Biochemist: The target is the Peptidase A2 domain-containing protein from Candidatus Hakubella thermalkaliphila: MIRFPYLRIGNDSYPVIPIRLYGPDGNVLTRALLDSGARISLFQADLAQAIGVDVESGEPIYLEGIGGRILGYTHTLTYEINGHTFIGRIAFSRELLISFNLPGRHGFFENFAVVFDESRQEIRLLTE

The starting binder is a nanobody, numbered sequentially along its chain: QVQLQESGGGLVQPGGSLRLSCAASGSTSSIQFMGWYRQPPGKQREWVATILDSGKESYADSVKGRFAISRDNAKNTVYLQMNDLKPEDTAVYYCNALVGFLISWGQGTQVTVSS

Here is the predicted structure of the unmutated complex.
Amino acid sequence: MIRFPYLRIGNDSYPVIPIRLYGPDGNVLTRALLDSGARISLFQADLAQAIGVDVESGEPIYLEGIGGRILGYTHTLTYEINGHTFIGRIAFSRELLISFNLPGRHGFFENFAVVFDESRQEIRLLTE
Amino acid sequence: QVQLQESGGGLVQPGGSLRLSCAASGSTSSIQFMGWYRQPPGKQREWVATILDSGKESYADSVKGRFAISRDNAKNTVYLQMNDLKPEDTAVYYCNALVGFLISWGQGTQVTVSS
């Protein structure tokens, strides 16, 4: 069982976890807001470029966001959460101007039972 | 909350140089990267360069060898040194930053390369 305290931003706390993305040219540690309603994990394209992923070489996908429809590109990547390694599809977008880096149901939530514990302000990931 | 402010834009002749600056202020303790995008007249905003908190730099192919991104971590300021400027580099340049899980953008600074 893996535990992450919520991230405080001002007066609010958010269910955010650290995640490491792996690419041909290295890796990057970033953070992702957990959203069980997200259909696919979506990250800023700058992170892809920094690890040697050619964003536009991926399969195009249109994603519904707060600011309307955005264009992303899917890639199969290795990622790591608290020392546990996974392989899954991740979308990158250059149009992600006001959105968050979000783990989606495809790839992330398929691998964990997730507990949002509001009373303790923490996330628990059950690996079985 | 992070506020980003660009400076250093202007008019320059082809072959010239400019140095852009972007200062981050506010809650800057979790900046993961800072970078530059540009929007040429009548075109979509396009990525230019990124620098991670680790110092790793990445560049769009169209600017490699001519532009250099750097960061002063103590000041939370990123710079873009633009050399050998071409008319195609004419654009509004925007700074961005990833802070925690949020993207922040500056207001932009105009760069015009023309004889």

Structural biologist: All structures and binding outcomes here are computed predictions, not measurements.

Biochemist: The first trial makes S30→K in the binder's CDR1 loop, T50→R in CDR2, and L98→F and G100→S in CDR3. T50 hydrogen-bonds to target D46, L98 rests on target L47, and S30 and G100 graze target R31. Is this likely to hurt the interaction?

Structural biologist: Yes, predicted binding is far worse, and the binder cannot be placed reliably. Larger side chains may crowd target D46 and L47, but no single edit can be blamed. The starting design remains the template, which changes only when a trial improves on it.

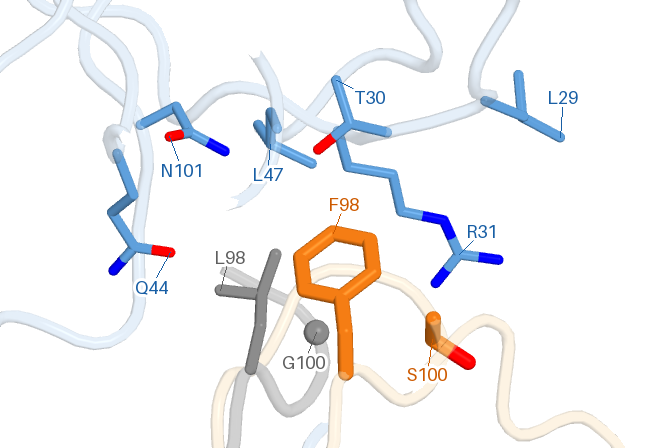
Binder L98→F and G100→S near target R31, Q44 and L47, with old side chains gray, new ones orange and target residues blue. Here and below, any dashes link polar atoms that lie close in one sampled model; only those that persist from model to model count as bonds in the text.

Biochemist: Could L52→I, L98→N and F101→V weaken the interaction? Binder L52, in CDR2, touches target V28 and A50, and L98 touches target L47. F101, in CDR3, sits against target L7, I9, Y14, V16, L33 and F100.

Structural biologist: Yes, they are predicted to weaken it greatly. All three alter hydrophobic contacts, so lost packing is a plausible cause.

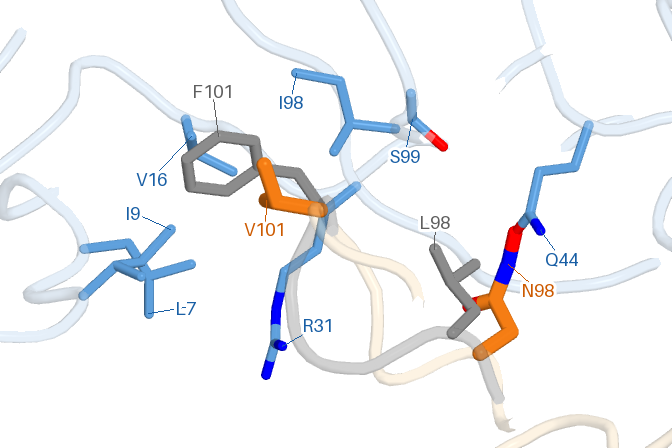
Binder F101→V and L98→N near target L7, I9, V16 and Q44.

Biochemist: Does combining Q32→T, L52→F, N96→T and I103→N enhance binding? Binder Q32, in CDR1, hydrogen-bonds to target T30 and the backbone of L29 and R31. L52 meets target V28 and A50; in CDR3, N96 grazes target D46 and I103 contacts target Q44.

Structural biologist: No, it reduces predicted binding. Threonine may be too short for glutamine's hydrogen bonds, though the other edits could matter as much.

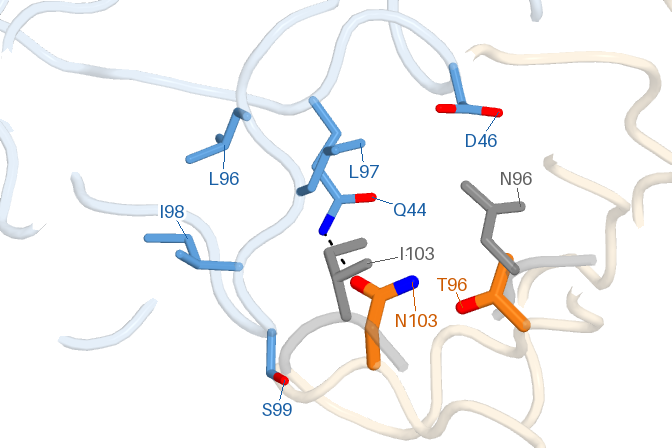
Binder I103→N and N96→T near target Q44, D46 and L97.

Biochemist: Are N96→Y, L98→G, F101→Y and I103→Q likely to hurt? The old residues meet, respectively, the target's D46 (lightly), L47, hydrophobic patch around V16, and Q44.

Structural biologist: Yes, the prediction is much poorer. Reshaping so much of CDR3 may spoil its fit, but there is no trustworthy pose to show how.

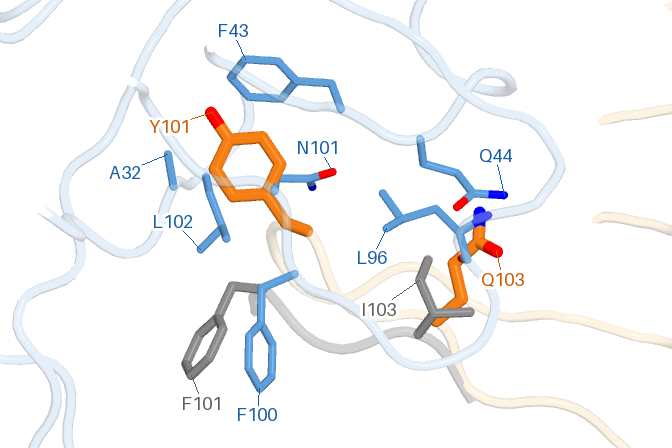
Binder F101→Y and I103→Q, overlaid on the template's pose, near target F43, Q44 and F100.

Biochemist: Could L52→I, G100→R, F101→Y and L102→N weaken the interaction? Binder L52 leans on target V28 and A50, G100 brushes target R31, F101 covers the hydrophobic patch, and L102 touches target I9.

Structural biologist: Yes, modelled binding falls sharply. The CDR3 edits bring polar groups toward a greasy surface, which may be costly.

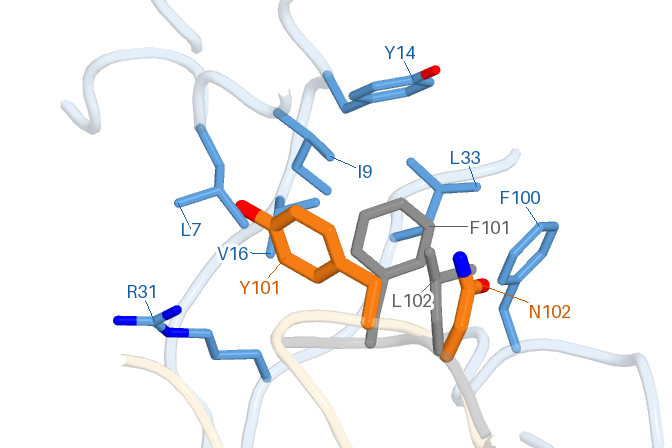
Binder F101→Y and L102→N, overlaid on the template's pose, near target I9, Y14 and V16.

Biochemist: Does the variant with F33→K, L52→I, S58→L and G100→A enhance binding? Binder F33, in CDR1, lies against target Q44, D46 and L47, and L52 against target V28 and A50. S58, in CDR2, skims target Q49 and A50, and G100 skims target R31.

Structural biologist: No, binding is expected to decline. Losing the ring at binder position 33 may contribute, but this trial cannot separate the edits.

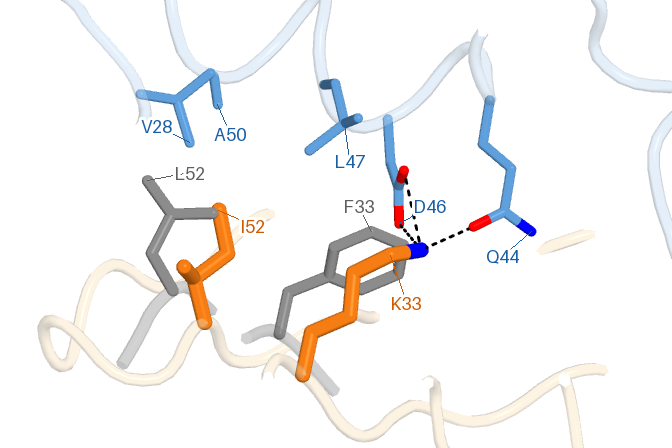
Binder F33→K and L52→I near target V28, D46, L47 and A50.

Biochemist: Is F33→L alone likely to hurt, given that ring's contact with target Q44, D46 and L47?

Structural biologist: Yes, predicted binding is worse, and the pose becomes uncertain. Leucine is still hydrophobic, which suggests that the ring's size or flat shape matters.

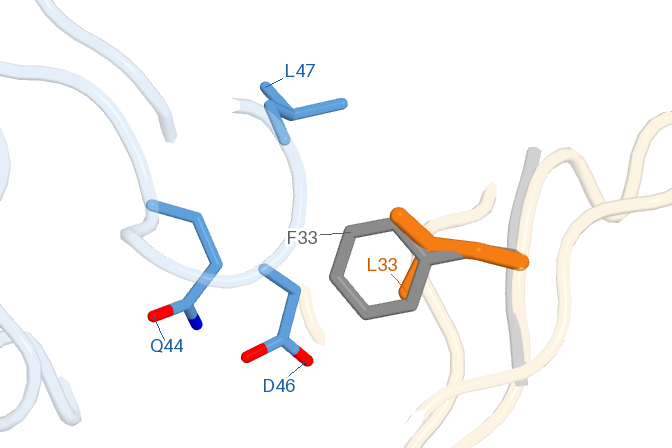
Binder F33→L near target Q44, D46 and L47.

Biochemist: Could F101→L weaken the interaction? It replaces the ring touching target L7, I9, Y14, V16, L33 and F100.

Structural biologist: Unlikely; predicted binding stays similar. Leucine contacts target I9, V16, L33 and I98, and its backbone hydrogen-bonds to that of target S99. An aromatic ring seems unnecessary here, but without a gain the template keeps F101.

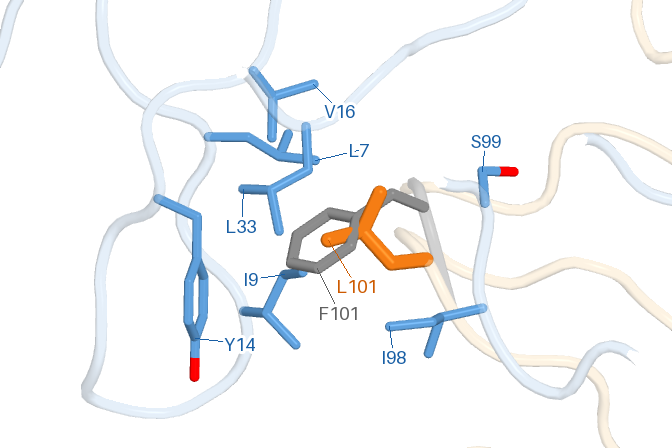
Binder F101→L near target I9, V16, L33, I98 and S99.

Biochemist: Does S58→Y enhance binding? The serine makes only glancing contact with target Q49 and A50.

Structural biologist: No, it greatly reduces computed binding. No dependable pose emerges, but there may be too little room for a ring.

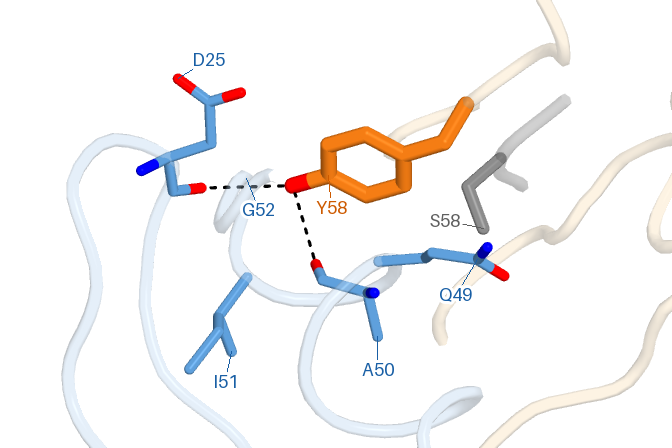
Binder S58→Y near target Q49, A50 and I51.

Biochemist: Is K56→R, in CDR2, likely to hurt? The lysine hydrogen-bonds to the backbone of target D25 and A50.

Structural biologist: Yes, the predicted loss is large. The charge is unchanged, so perhaps arginine's broader tip fits those backbone oxygens poorly.

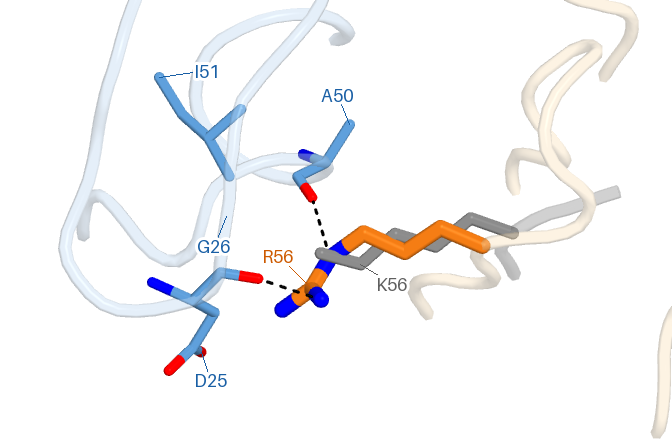
Binder K56→R near target D25 and A50.

Biochemist: Could F33→M, T50→D and S58→N weaken the interaction? Binder F33 covers target Q44, D46 and L47, T50 hydrogen-bonds to that D46, and S58 grazes target Q49 and A50.

Structural biologist: Yes, they are expected to weaken it severely. The new aspartate could repel target D46, although either accompanying edit may also cost binding.

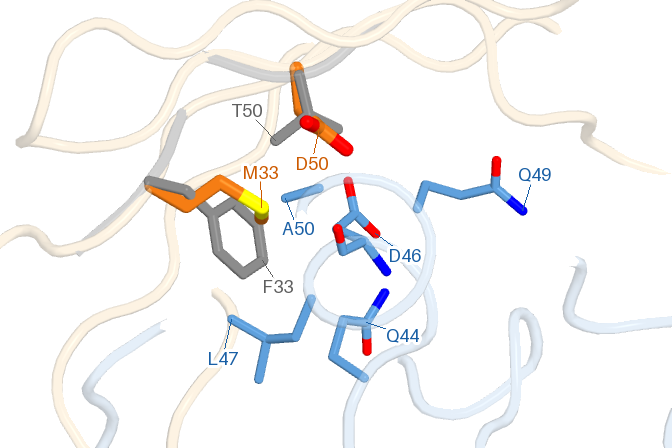
Binder F33→M and T50→D, overlaid on the template's pose, near target Q44, D46 and L47.

Biochemist: Does F101→Y by itself enhance binding at the target's hydrophobic patch, where the phenylalanine sits?

Structural biologist: No, predicted binding drops steeply. Tyrosine adds only a hydroxyl. Since leucine is tolerated, I infer that the patch cannot accommodate the extra polarity or length.

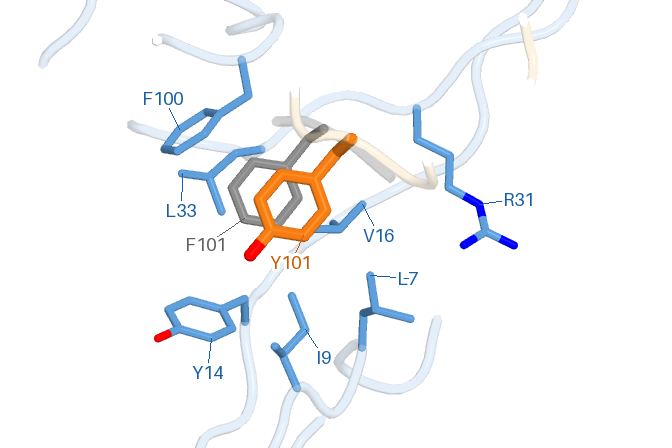
Binder F101→Y near target Y14, V16, L33 and F100.

Biochemist: Is L52→V likely to hurt, where the leucine rests on target V28 and A50?

Structural biologist: Yes, it is predicted to hurt badly. Valine is shorter and branches nearer the backbone, so it may not reach both partners.

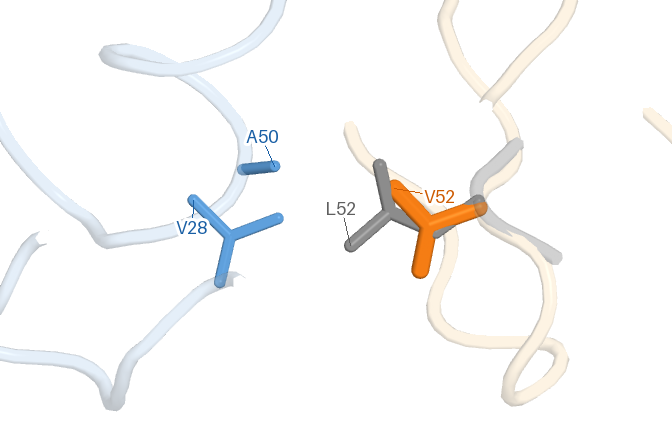
Binder L52→V, overlaid on the template's pose, near target V28 and A50.

Biochemist: Could S58→E weaken the interaction, given how lightly serine touches target Q49 and A50?

Structural biologist: Yes, modelled binding is far weaker. Those slight contacts don't explain it, but similar results for glutamate and tyrosine suggest a size limit.

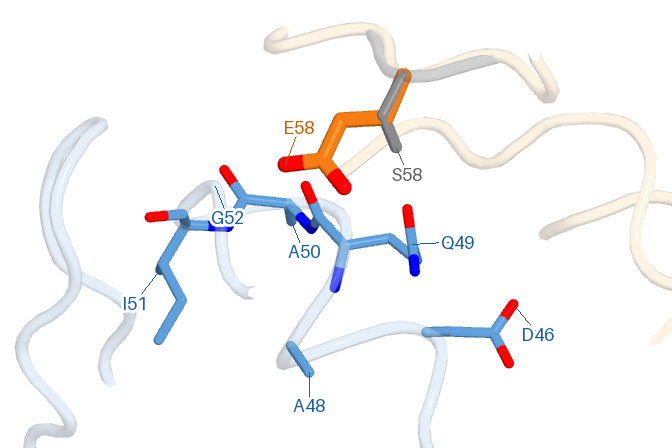
Binder S58→E, overlaid on the template's pose, near target D46, Q49 and A50.

Biochemist: Does combining Q32→Y, F101→W and L102→V enhance binding? Binder Q32 hydrogen-bonds along target L29 to R31, F101 occupies the hydrophobic patch, and L102 meets target I9.

Structural biologist: No, it sharply reduces predicted binding. Tryptophan may be too bulky, or glutamine's bonds may be missed; the pose is too uncertain to tell.

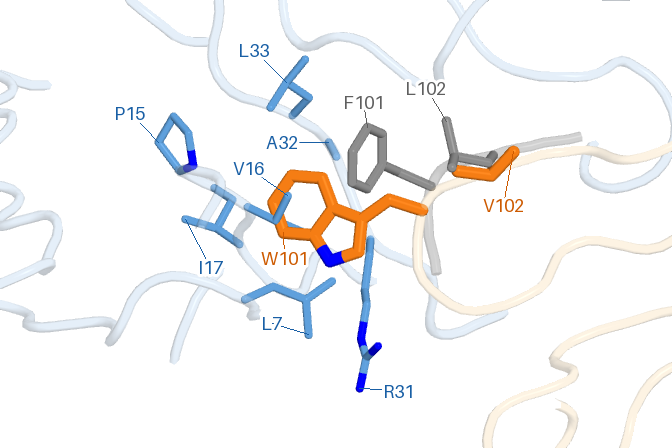
Binder F101→W and L102→V, overlaid on the template's pose, near target L7, V16 and L33.

Biochemist: Are S30→D, S58→A and G100→Y likely to hurt? Binder S30 and G100 hardly reach target R31, and S58 skims target Q49 and A50.

Structural biologist: No, they are predicted to help, and all three enter the template. Binder D30 forms a salt bridge with target R31, Y100 settles against target L7, and the small A58 keeps serine's light contacts. Binder L98 loses its packing against target L47. The new charge pair and ring contact plausibly outweigh that, though neither is tested alone.

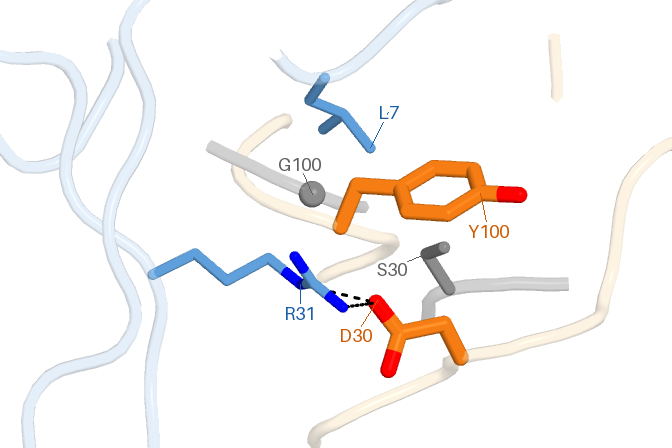
Binder G100→Y and S30→D near target L7 and R31.

Biochemist: Does adding S29→D, Q32→E, E57→I and I103→L enhance binding? In this template, Q32 touches and hydrogen-bonds to target T30, and I103 contacts target Q44. Binder S29 in CDR1 and E57 in CDR2 have no consistent target partner.

Structural biologist: Yes, it enhances predicted binding, and all four carry forward. Binder E32 keeps the contacts with target T30 and adds a salt bridge to target R31. L103 still meets target Q44, while binder D29 and I57 make no lasting contact. The salt bridge is a plausible contributor, but its share is unknown.

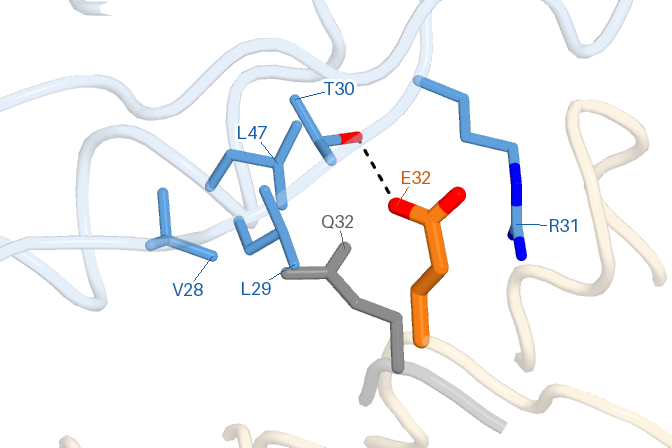
Binder Q32→E near target T30 and R31.

Biochemist: Could L98→K weaken the interaction? That CDR3 leucine now only brushes target T30 and N101.

Structural biologist: Unlikely; it is predicted to strengthen it, and joins the template. The lysine lies along target Q44 and hydrogen-bonds to target T30, Q44, S99 and the backbone of R31. Its amino group probably suits these polar partners better than leucine does. Elsewhere, binder F101 gains target L33 and I98 but loses target F100, E32 loses its salt bridge, and F33 loses target Q44.

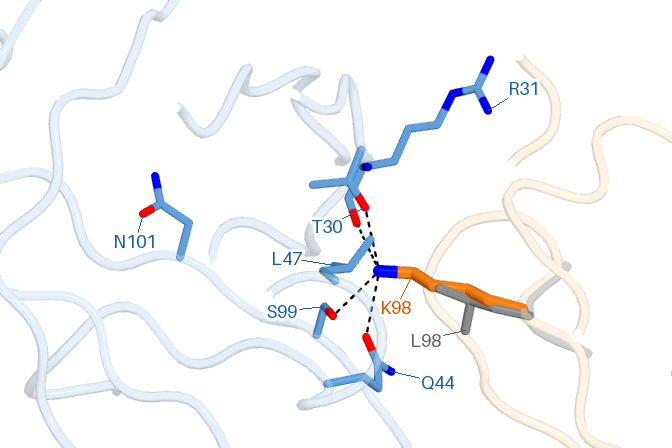
Binder L98→K near target T30, R31, Q44 and S99.

Biochemist: Which design is best overall?

Structural biologist: The one carrying S29→D, S30→D, Q32→E, E57→I, S58→A, L98→K, G100→Y and I103→L. Its interface is modelled with confidence, and it is predicted to bind far better than the start: QVQLQESGGGLVQPGGSLRLSCAASGSTDDIEFMGWYRQPPGKQREWVATILDSGKIAYADSVKGRFAISRDNAKNTVYLQMNDLKPEDTAVYYCNAKVYFLLSWGQGTQVTVSS

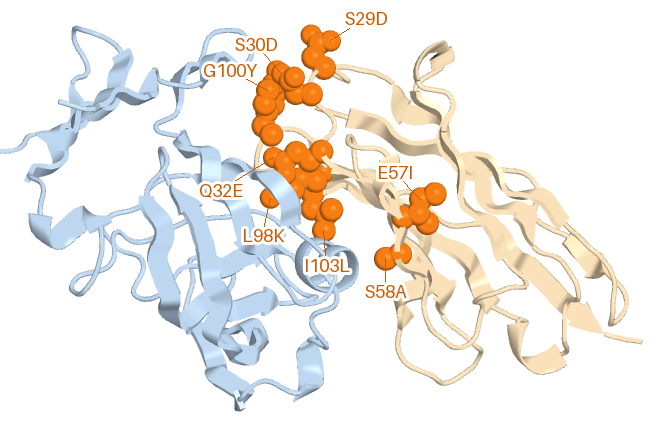
The final complex, with the target pale blue, the binder pale orange and side chains that differ from the start as orange spheres.

Biochemist: What does this target want from a binder?

Structural biologist: The predictions favor phenylalanine or leucine at binder position 101, against the target's patch around I9, V16 and L33. Binder Y100, L102 and L103 extend that contact, and the loop's backbone bonds to target L97 and S99. They also favor phenylalanine at binder position 33, over target D46 and L47, and leucine at 52, against target V28 and A50.

Among polar contacts, they favor lysine at binder position 98, the only improvement traced to one edit, and lysine at 56, reaching the backbone of target D25. Binder N96 and framework Y37 hydrogen-bond to target D46, and framework W47 rests on target Q49. Acidic residues at binder positions 30 and 32 accompany gains, though their salt bridges to target R31 are not among the final design's main contacts.

The predictions argue against tyrosine at binder position 101, leucine at 33, valine at 52 and arginine at 56, however conservative those edits look. They favor keeping position 58 small and, less certainly, leaving T50 alone.